# Reading a nanobody interface on a DUF2493 protein

The target was a DUF2493 domain-containing protein from Bacillaceae, and the sequence used may be one domain of it.

Target sequence: MVRVIIAGSRTFKDYDLLERETIDFLKDYRPSQVEVVSGTAEGADLLGEEFAKKKGCKIKRFFPNWDNLGKTAGYIRNGEMARYADKCIVFWNCISRGSEQMINIATREGLDLKVVKY

Starting nanobody (VHH): DVQLQASGGGSVQAGGSLRLSCVASQNLPVRWLRGWYRQVPGSQRERVALIINDVEIYAGSVEGRFTISRDNAKNSIYLQMNNLKPEDSAVYYCRALRKGDYWGQGTQVTVSS

Predicted complex (target, then binder):
Amino acid sequence: MVRVIIAGSRTFKDYDLLERETIDFLKDYRPSQVEVVSGTAEGADLLGEEFAKKKGCKIKRFFPNWDNLGKTAGYIRNGEMARYADKCIVFWNCISRGSEQMINIATREGLDLKVVKY
Amino acid sequence: DVQLQASGGGSVQAGGSLRLSCVASQNLPVRWLRGWYRQVPGSQRERVALIINDVEIYAGSVEGRFTISRDNAKNSIYLQMNNLKPEDSAVYYCRALRKGDYWGQGTQVTVSS
Repeated sequence: MVRVIIAGSRTFKDYDLLERETIDFLKDYRPSQVEVVSGTAEGADLLGEEFAKKKGCKIKRFFPNWDNLGKTAGYIRNGEMARYADKCIVFWNCISRGSEQMINIATREGLDLKVVKY
Repeated sequence: DVQLQASGGGSVQAGGSLRLSCVASQNLPVRWLRGWYRQVPGSQRERVALIINDVEIYAGSVEGRFTISRDNAKNSIYLQMNNLKPEDSAVYYCRALRKGDYWGQGTQVTVSS
């Protein structure tokens, strides 16, 4: 079982780009061997869940505790995902600070990381 | 721990070029995030350029003018800066990130009109 974070900007809408780049990133694995790790945010996270459903991958969701943690909820949730996962693909408009944060966290945790500019 | 030594800064007139270098105390394999940031007094450091697994990412204000590169044999990270503008004046810091987050000491770039 390989665990892949599919993350990116909240404004990301290009499912075809996500599908193509994610298939390439996971080319050594069958869908039954893949668990997609989702942060449940709008944009790339939800399109990553759509990818998992269409391809027959498992899904593992991590929900931020906005009510108790406020601004740090997303950061803490991203750290939890990075400690759980093996691989991370990020779809980044090169502006989103949340995507930059995910990239930094994945790098610090030693994940196999791919960044896709859009 | 990784130590980074930045160099190559200086004074140049607008339209000129400079090449910044950053030498690491150990090898930086491709999986390390490498970058250049800059800071004007009173402001936070801002991202100028990153390289991650051969993907180059630039701030909009420098795209087309600056090029980040690396030389693994020399444990070095470079920033080629062309068509420099007065607003590019800042202290430039190199960065390397993997398990730890390492910064160079900075090198001053001053662009006069």

Residues are numbered sequentially along each chain, not by an antibody scheme. All structures were computed, and every statement about binding is a prediction drawn from the modeled interface, with nothing measured.

The target site comprised a helical face (E100, I103, N104, T107, R108), strand residues (W92, D112, L113, V115, K117) and loop residues (C94, I95, G110, L111). At the start, the nanobody's CDR2 lay along the strands and its CDR3 met the helix. Its framework residue R47 rested against target W92, hydrogen-bonded to the C94 backbone and formed a salt bridge with E100.

All mutations were in the binder. Each design was made from, and compared with, the best one so far, called the parent.

## 1. L33V and I57P

The design carrying L33V and I57P ranked worse than the starting nanobody, which remained the parent. In CDR1, V33 settled against target T107, which leucine had only grazed. In CDR2, I57 had covered target W92, C94 and K117, whereas proline reached only W92. Binder L50 also lost W92, and binder E56 lost its backbone hydrogen bond to K117, although I52 gained target I103. Proline restricts the backbone and may have disturbed the neighboring contacts.

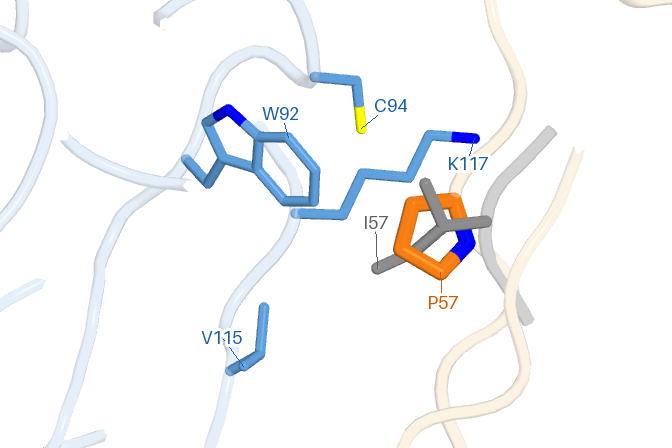
I57P beside target W92, C94, V115 and K117, with the old side chain gray, the new one orange and target residues blue. Throughout, dashed lines are the polar contacts of just the one model drawn; the text counts only contacts that most of the models share.

## 2. V30Y and E56D

V30Y with E56D was predicted to improve binding, and this design became the parent. Position 30 in CDR1 had no steady target contact as either residue. The shorter aspartate at 56 kept both the negative charge and the backbone hydrogen bond to target K117. The contacts did not explain the gain.

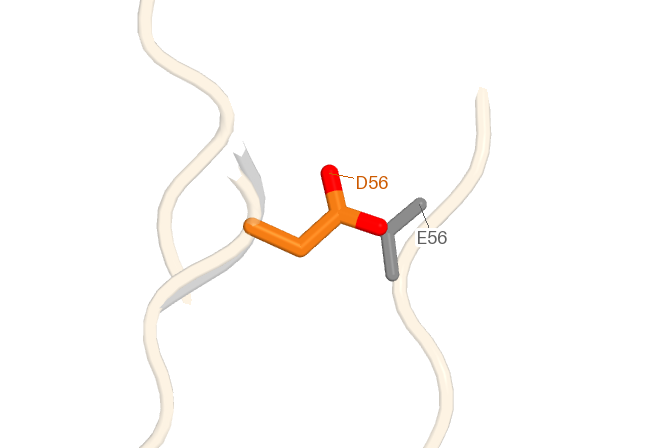
E56D, with no target residue close enough to be drawn.

## 3. R31Y and D56Y

With R31Y and D56Y, predicted binding was sharply reduced, and the complex could not be modeled reliably. In the parent, R31 of CDR1 lay against target D112 in a salt bridge, which tyrosine cannot form. The other mutation put a bulky ring in place of a small acid whose backbone bound target K117. Either could have been responsible.

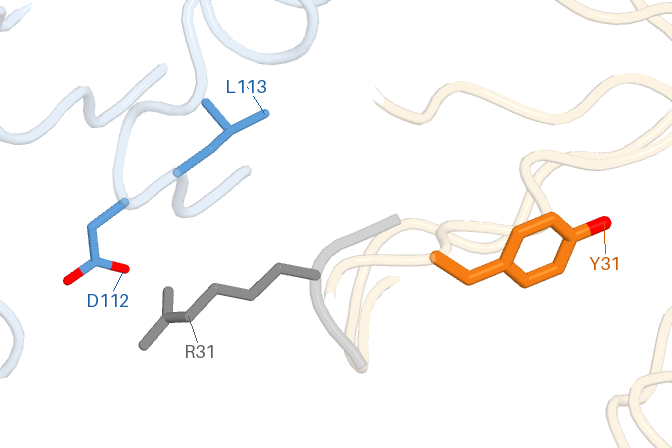
R31Y laid onto the parent's pose, near target D112 and L113.

## 4. L97T and D101G

Mutating CDR3 with L97T and D101G gave a design that ranked far worse and had no dependable binding geometry. L97 had nestled against target N104, T107 and R108, while D101 had formed a salt bridge with R108. Threonine offers less nonpolar surface and glycine has no charge, so the pair probably loosened the hold on the helix.

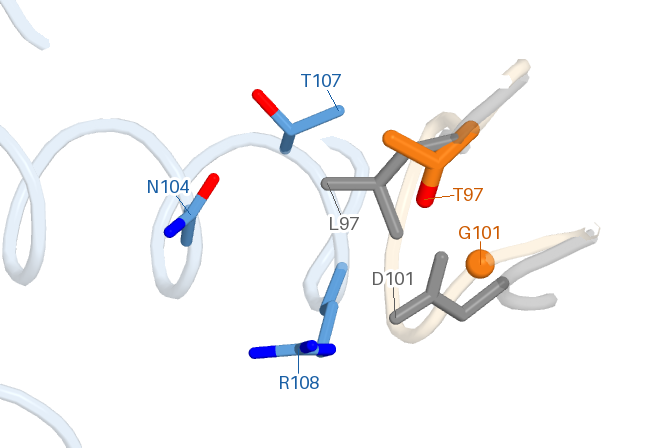
L97T and D101G laid onto the parent's pose, beside target N104, T107 and R108.

## 5. I52V and R98S

For I52V with R98S the predicted effect was positive, and both passed into a new parent. In CDR2, I52 had contacted target V115, while the smaller valine reached I103 and L113 as well, perhaps by seating better in this hydrophobic patch. In CDR3, R98 had leaned on target G110 and hydrogen-bonded to the backbones of R108 and G110. Serine merely brushed T107 and R108, so the design gained despite losing those bonds.

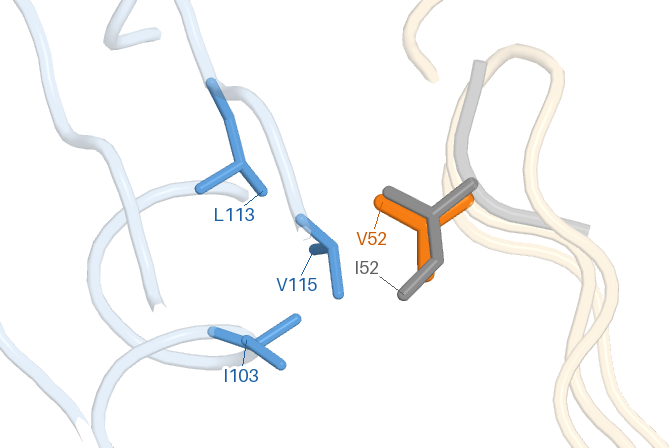
I52V among target I103, L113 and V115.

## 6. L97I and S98A

L97I plus S98A was predicted to weaken binding greatly. Isoleucine kept target N104 and R108 but lost T107, while alanine stayed as marginal as serine. Binder L33 gained contact with target I103 and T107, evidently without compensating. Isoleucine branches closer to the backbone than leucine and may fit this helix less well, though the loss of the serine hydroxyl could also have mattered.

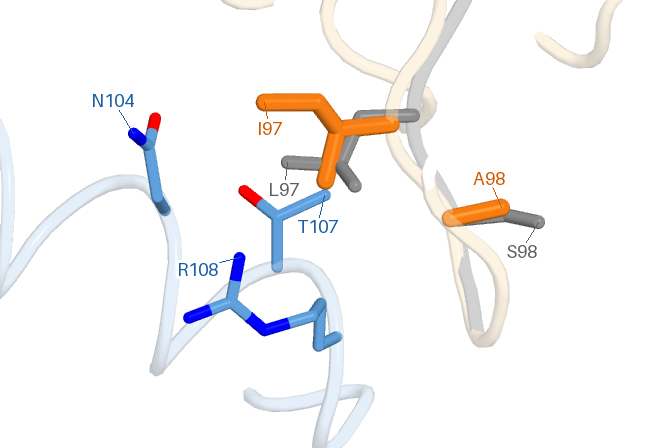
L97I and S98A beside target N104, T107 and R108.

## 7. V52N and R95S

The combination of V52N and R95S ranked far worse, leaving the nanobody's placement uncertain. Asparagine brought a polar amide to the position facing target I103, L113 and V115, a poor chemical match. R95 in CDR3 had sat near target R108, so serine should have relieved a like-charge repulsion, but no net benefit appeared.

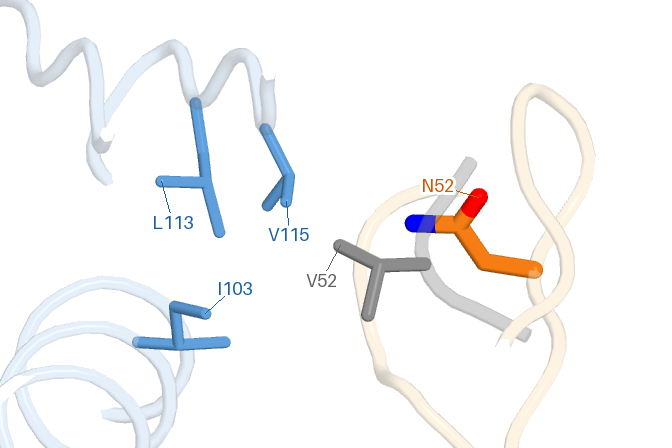
V52N laid onto the parent's pose, near target I103, L113 and V115.

## 8. V52F and R95S

Pairing V52F with R95S also had a strongly negative predicted effect, with no trustworthy model of the complex. Phenylalanine is hydrophobic but may have been too large for the space valine filled against target I103, L113 and V115. Because R95S was shared with design 7, it could equally have explained both results.

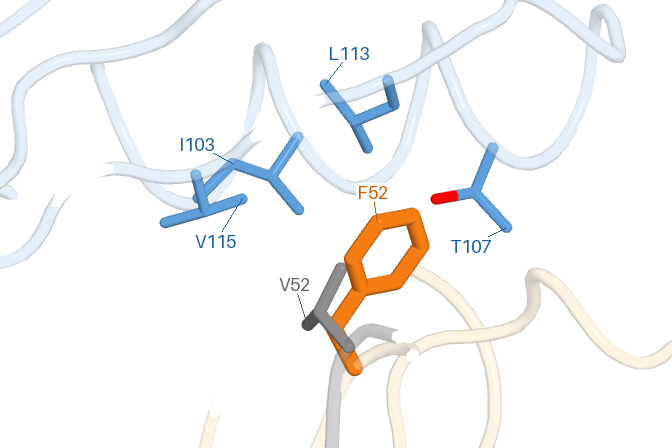
V52F near target I103, T107, L113 and V115.

## 9. R95S and L97I

Predicted binding was heavily reduced by R95S with L97I, and the binding geometry became unreliable. Both positions had been close to target R108. L97I had still allowed a defined complex in design 6, which hinted that R95 did something useful, perhaps supporting the shape of CDR3.

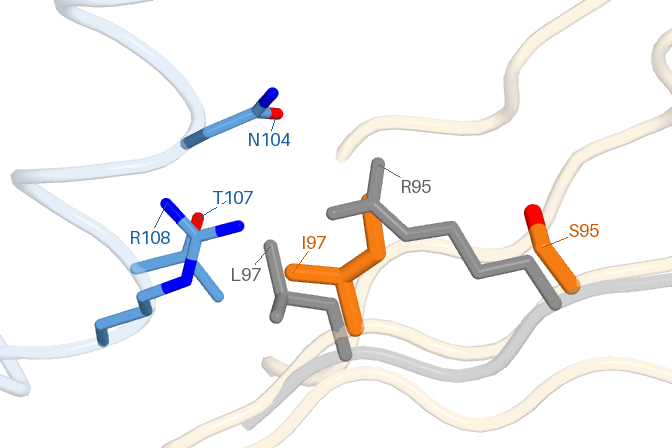
L97I and R95S near target N104, T107 and R108.

## 10. L50M and S98D

L50M and S98D together ranked far below the parent, and no convincing complex emerged. L50 in CDR2 had rested on the ring of target W92, where a more flexible methionine might fit less firmly. Aspartate added a charge where serine had skimmed target T107 and R108. The two effects could not be separated.

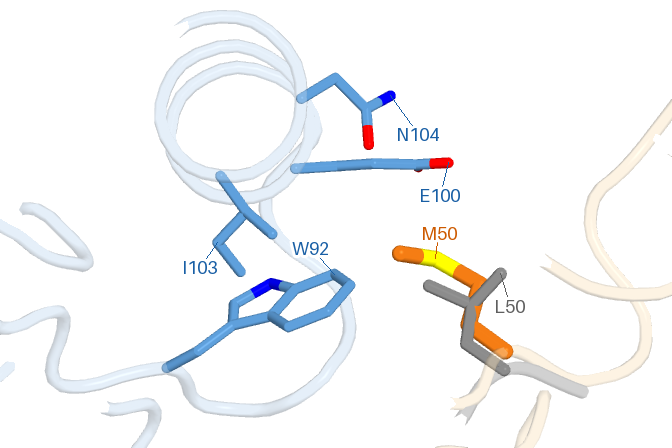
L50M near target W92, E100, I103 and N104.

## 11. L33F and D56V

Introducing L33F and D56V was predicted to impair binding severely, and the nanobody could not be placed with confidence. L33 had only lightly touched target I103, N104 and T107, but that need not have meant room for an aromatic ring. Valine removed the acid at the position whose backbone bound target K117.

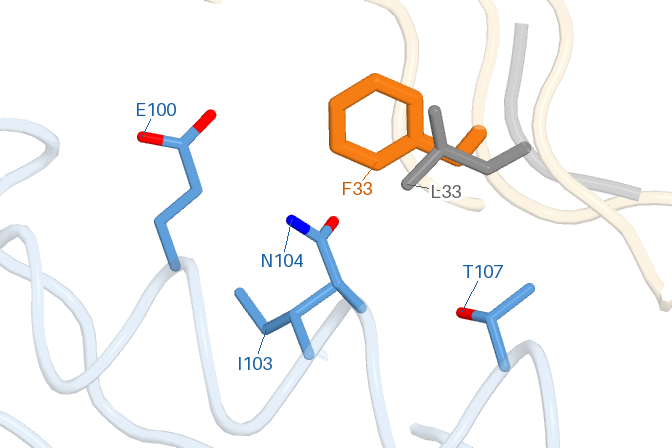
L33F near target E100, I103, N104 and T107.

## 12. V55N and L97P

The V55N and L97P design ranked much worse and lacked a credible bound arrangement. V55 in CDR2 had lain against target K117, whose long hydrocarbon stem suits a nonpolar neighbor. Proline at 97 replaced the leucine that covered target N104, T107 and R108, and it may also have bent CDR3.

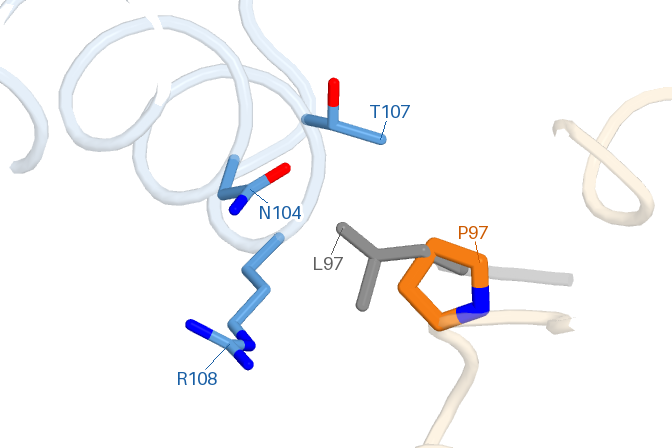
L97P laid onto the parent's pose, beside target N104, T107 and R108.

## 13. L97F and S98T

A large predicted weakening of binding followed L97F with S98T, and the modeled placement was doubtful. Phenylalanine kept position 97 hydrophobic but changed its shape against the target helix, while threonine added a branch at the marginal position 98. Hydrophobicity alone at 97 may not have been enough.

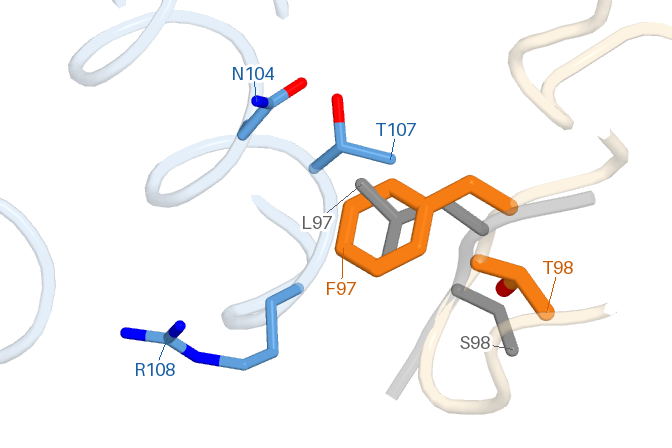
L97F and S98T beside target N104, T107 and R108.

## 14. I57W and L97Y

With I57W and L97Y, the predicted effect was strongly negative and no reliable complex was found. Large aromatics replaced the isoleucine against target W92, C94 and K117 and the leucine against N104, T107 and R108. Crowding at either place was plausible.

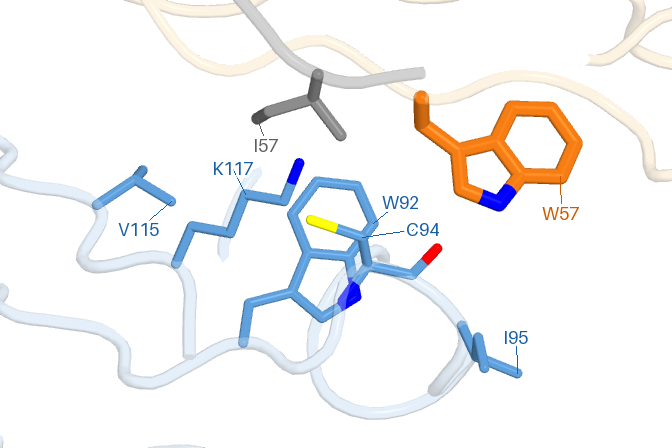
I57W near target W92, C94, I95, V115 and K117.

## 15. R31K and G100N

R31K combined with G100N ranked better and became the new parent. In the outgoing parent, R31 hydrogen-bonded to the backbone of target G110 instead of pairing with D112 as it had earlier. Lysine preserved that bond and the positive charge. Position 100 in CDR3 made no steady target contact before or after, so the contacts left the improvement unexplained.

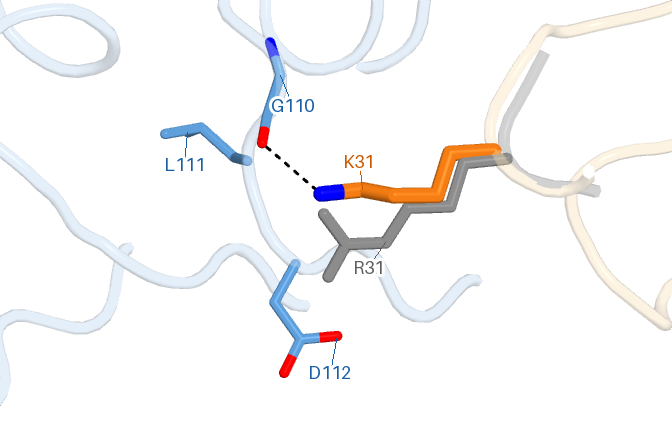
R31K near target G110, L111 and D112.

## 16. N53G and D54G

After N53G and D54G in CDR2, predicted binding was essentially unchanged, and the parent was kept. N53 had hydrogen-bonded to the backbone of target L113, whereas G53 made a main-chain bond with V115. Position 54 stayed out of steady contact. Binder V55 gained target V115 while binder V52 lost L113 and V115, suggesting that the more flexible loop traded contacts about evenly.

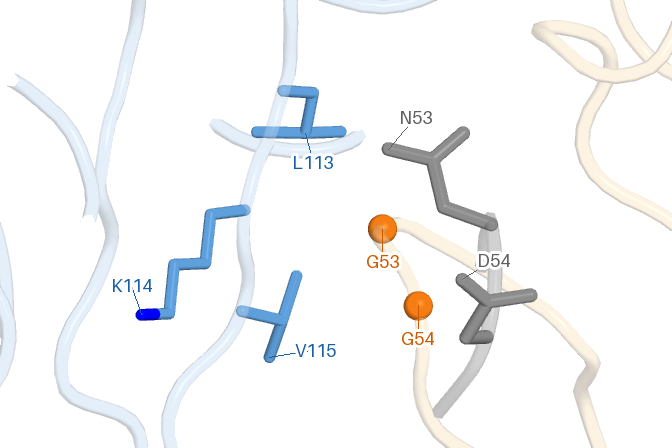
N53G and D54G near target L113, K114 and V115, with the parent laid onto the new pose.

## 17. D56E and S98R

D56E and S98R, both returns to starting residues, were predicted to impair binding greatly. E56 kept the backbone hydrogen bond to target K117. R98 only grazed target T107, R108 and G110, without regaining its earlier hydrogen bonds. These small contact changes did not account for so large a drop, although its direction agreed with designs 2 and 5.

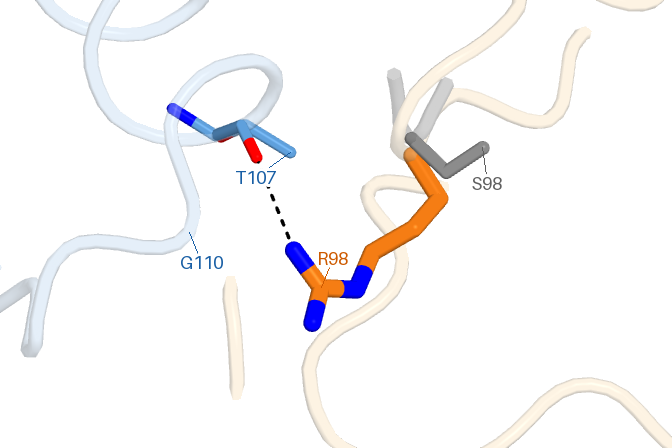
S98R near target T107 and G110.

## 18. R95G and S98D

The design with R95G and S98D ranked far worse, with no well-defined complex. Removing a positive charge and adding a negative one near target R108 might seem electrostatically favorable. However, glycine may have left CDR3 too flexible, and S98D had also been part of the large loss in design 10.

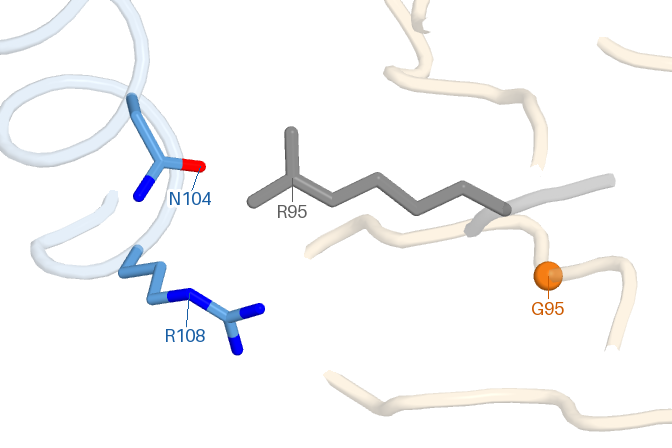
R95G near target N104 and R108.

## 19. K31E and D56L

K31E with D56L reduced predicted binding by a wide margin. Glutamate cannot donate lysine's hydrogen bond to the backbone of target G110, and it only brushed T107. Repulsion from nearby target D112 may have contributed. L56 kept the backbone bond to target K117, but binder I57 lost K117 and binder L50 lost W92.

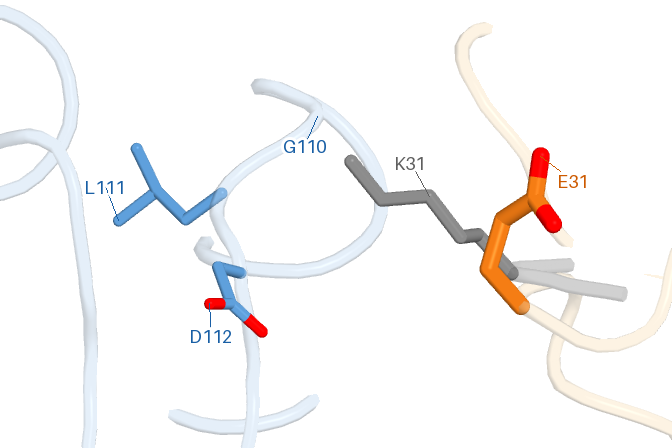
K31E near target G110, L111 and D112.

## What the predictions favored

Design 15 was the best overall and ranked far better than the start, with a confidently modeled interface. It carried V30Y, R31K, I52V, E56D, R98S and G100N. Since these arrived in pairs, none could be credited individually.

Final sequence: DVQLQASGGGSVQAGGSLRLSCVASQNLPYKWLRGWYRQVPGSQRERVALIVNDVDIYAGSVEGRFTISRDNAKNSIYLQMNNLKPEDSAVYYCRALSKNDYWGQGTQVTVSS

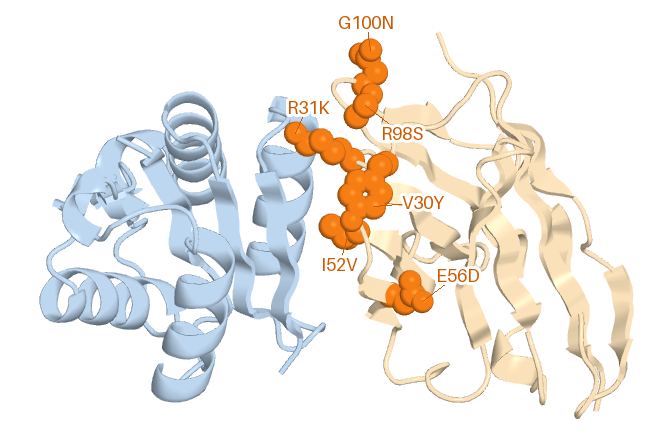
The final complex, with the target pale blue, the binder pale orange and side chains that differ from the start as orange spheres.

Along the target's strands, the predictions favored modest aliphatic side chains: binder L50 and I57 on W92, V52 against I103, L113 and V115, and V55 beside K117. Binder position 56 bound K117 through its backbone, and the best designs had aspartate there. The CDR2 tip at 53 and 54 tolerated glycine.

On the helix, they favored leucine at binder 97, since every design replacing it ranked far worse, with a small serine beside it at 98. Polar anchors completed the interface: a positive hydrogen-bond donor at binder 31 for target G110, binder D101 for target R108, and the never-mutated binder R47 for target W92, C94 and E100.

The predictions argued against aromatics at binder 33, 52, 57 and 97, proline at 57 or 97, and acids at 31 or 98, though each was tested only alongside another mutation. They also favored keeping binder R95: despite its like charge next to target R108, every design that removed it ranked far worse.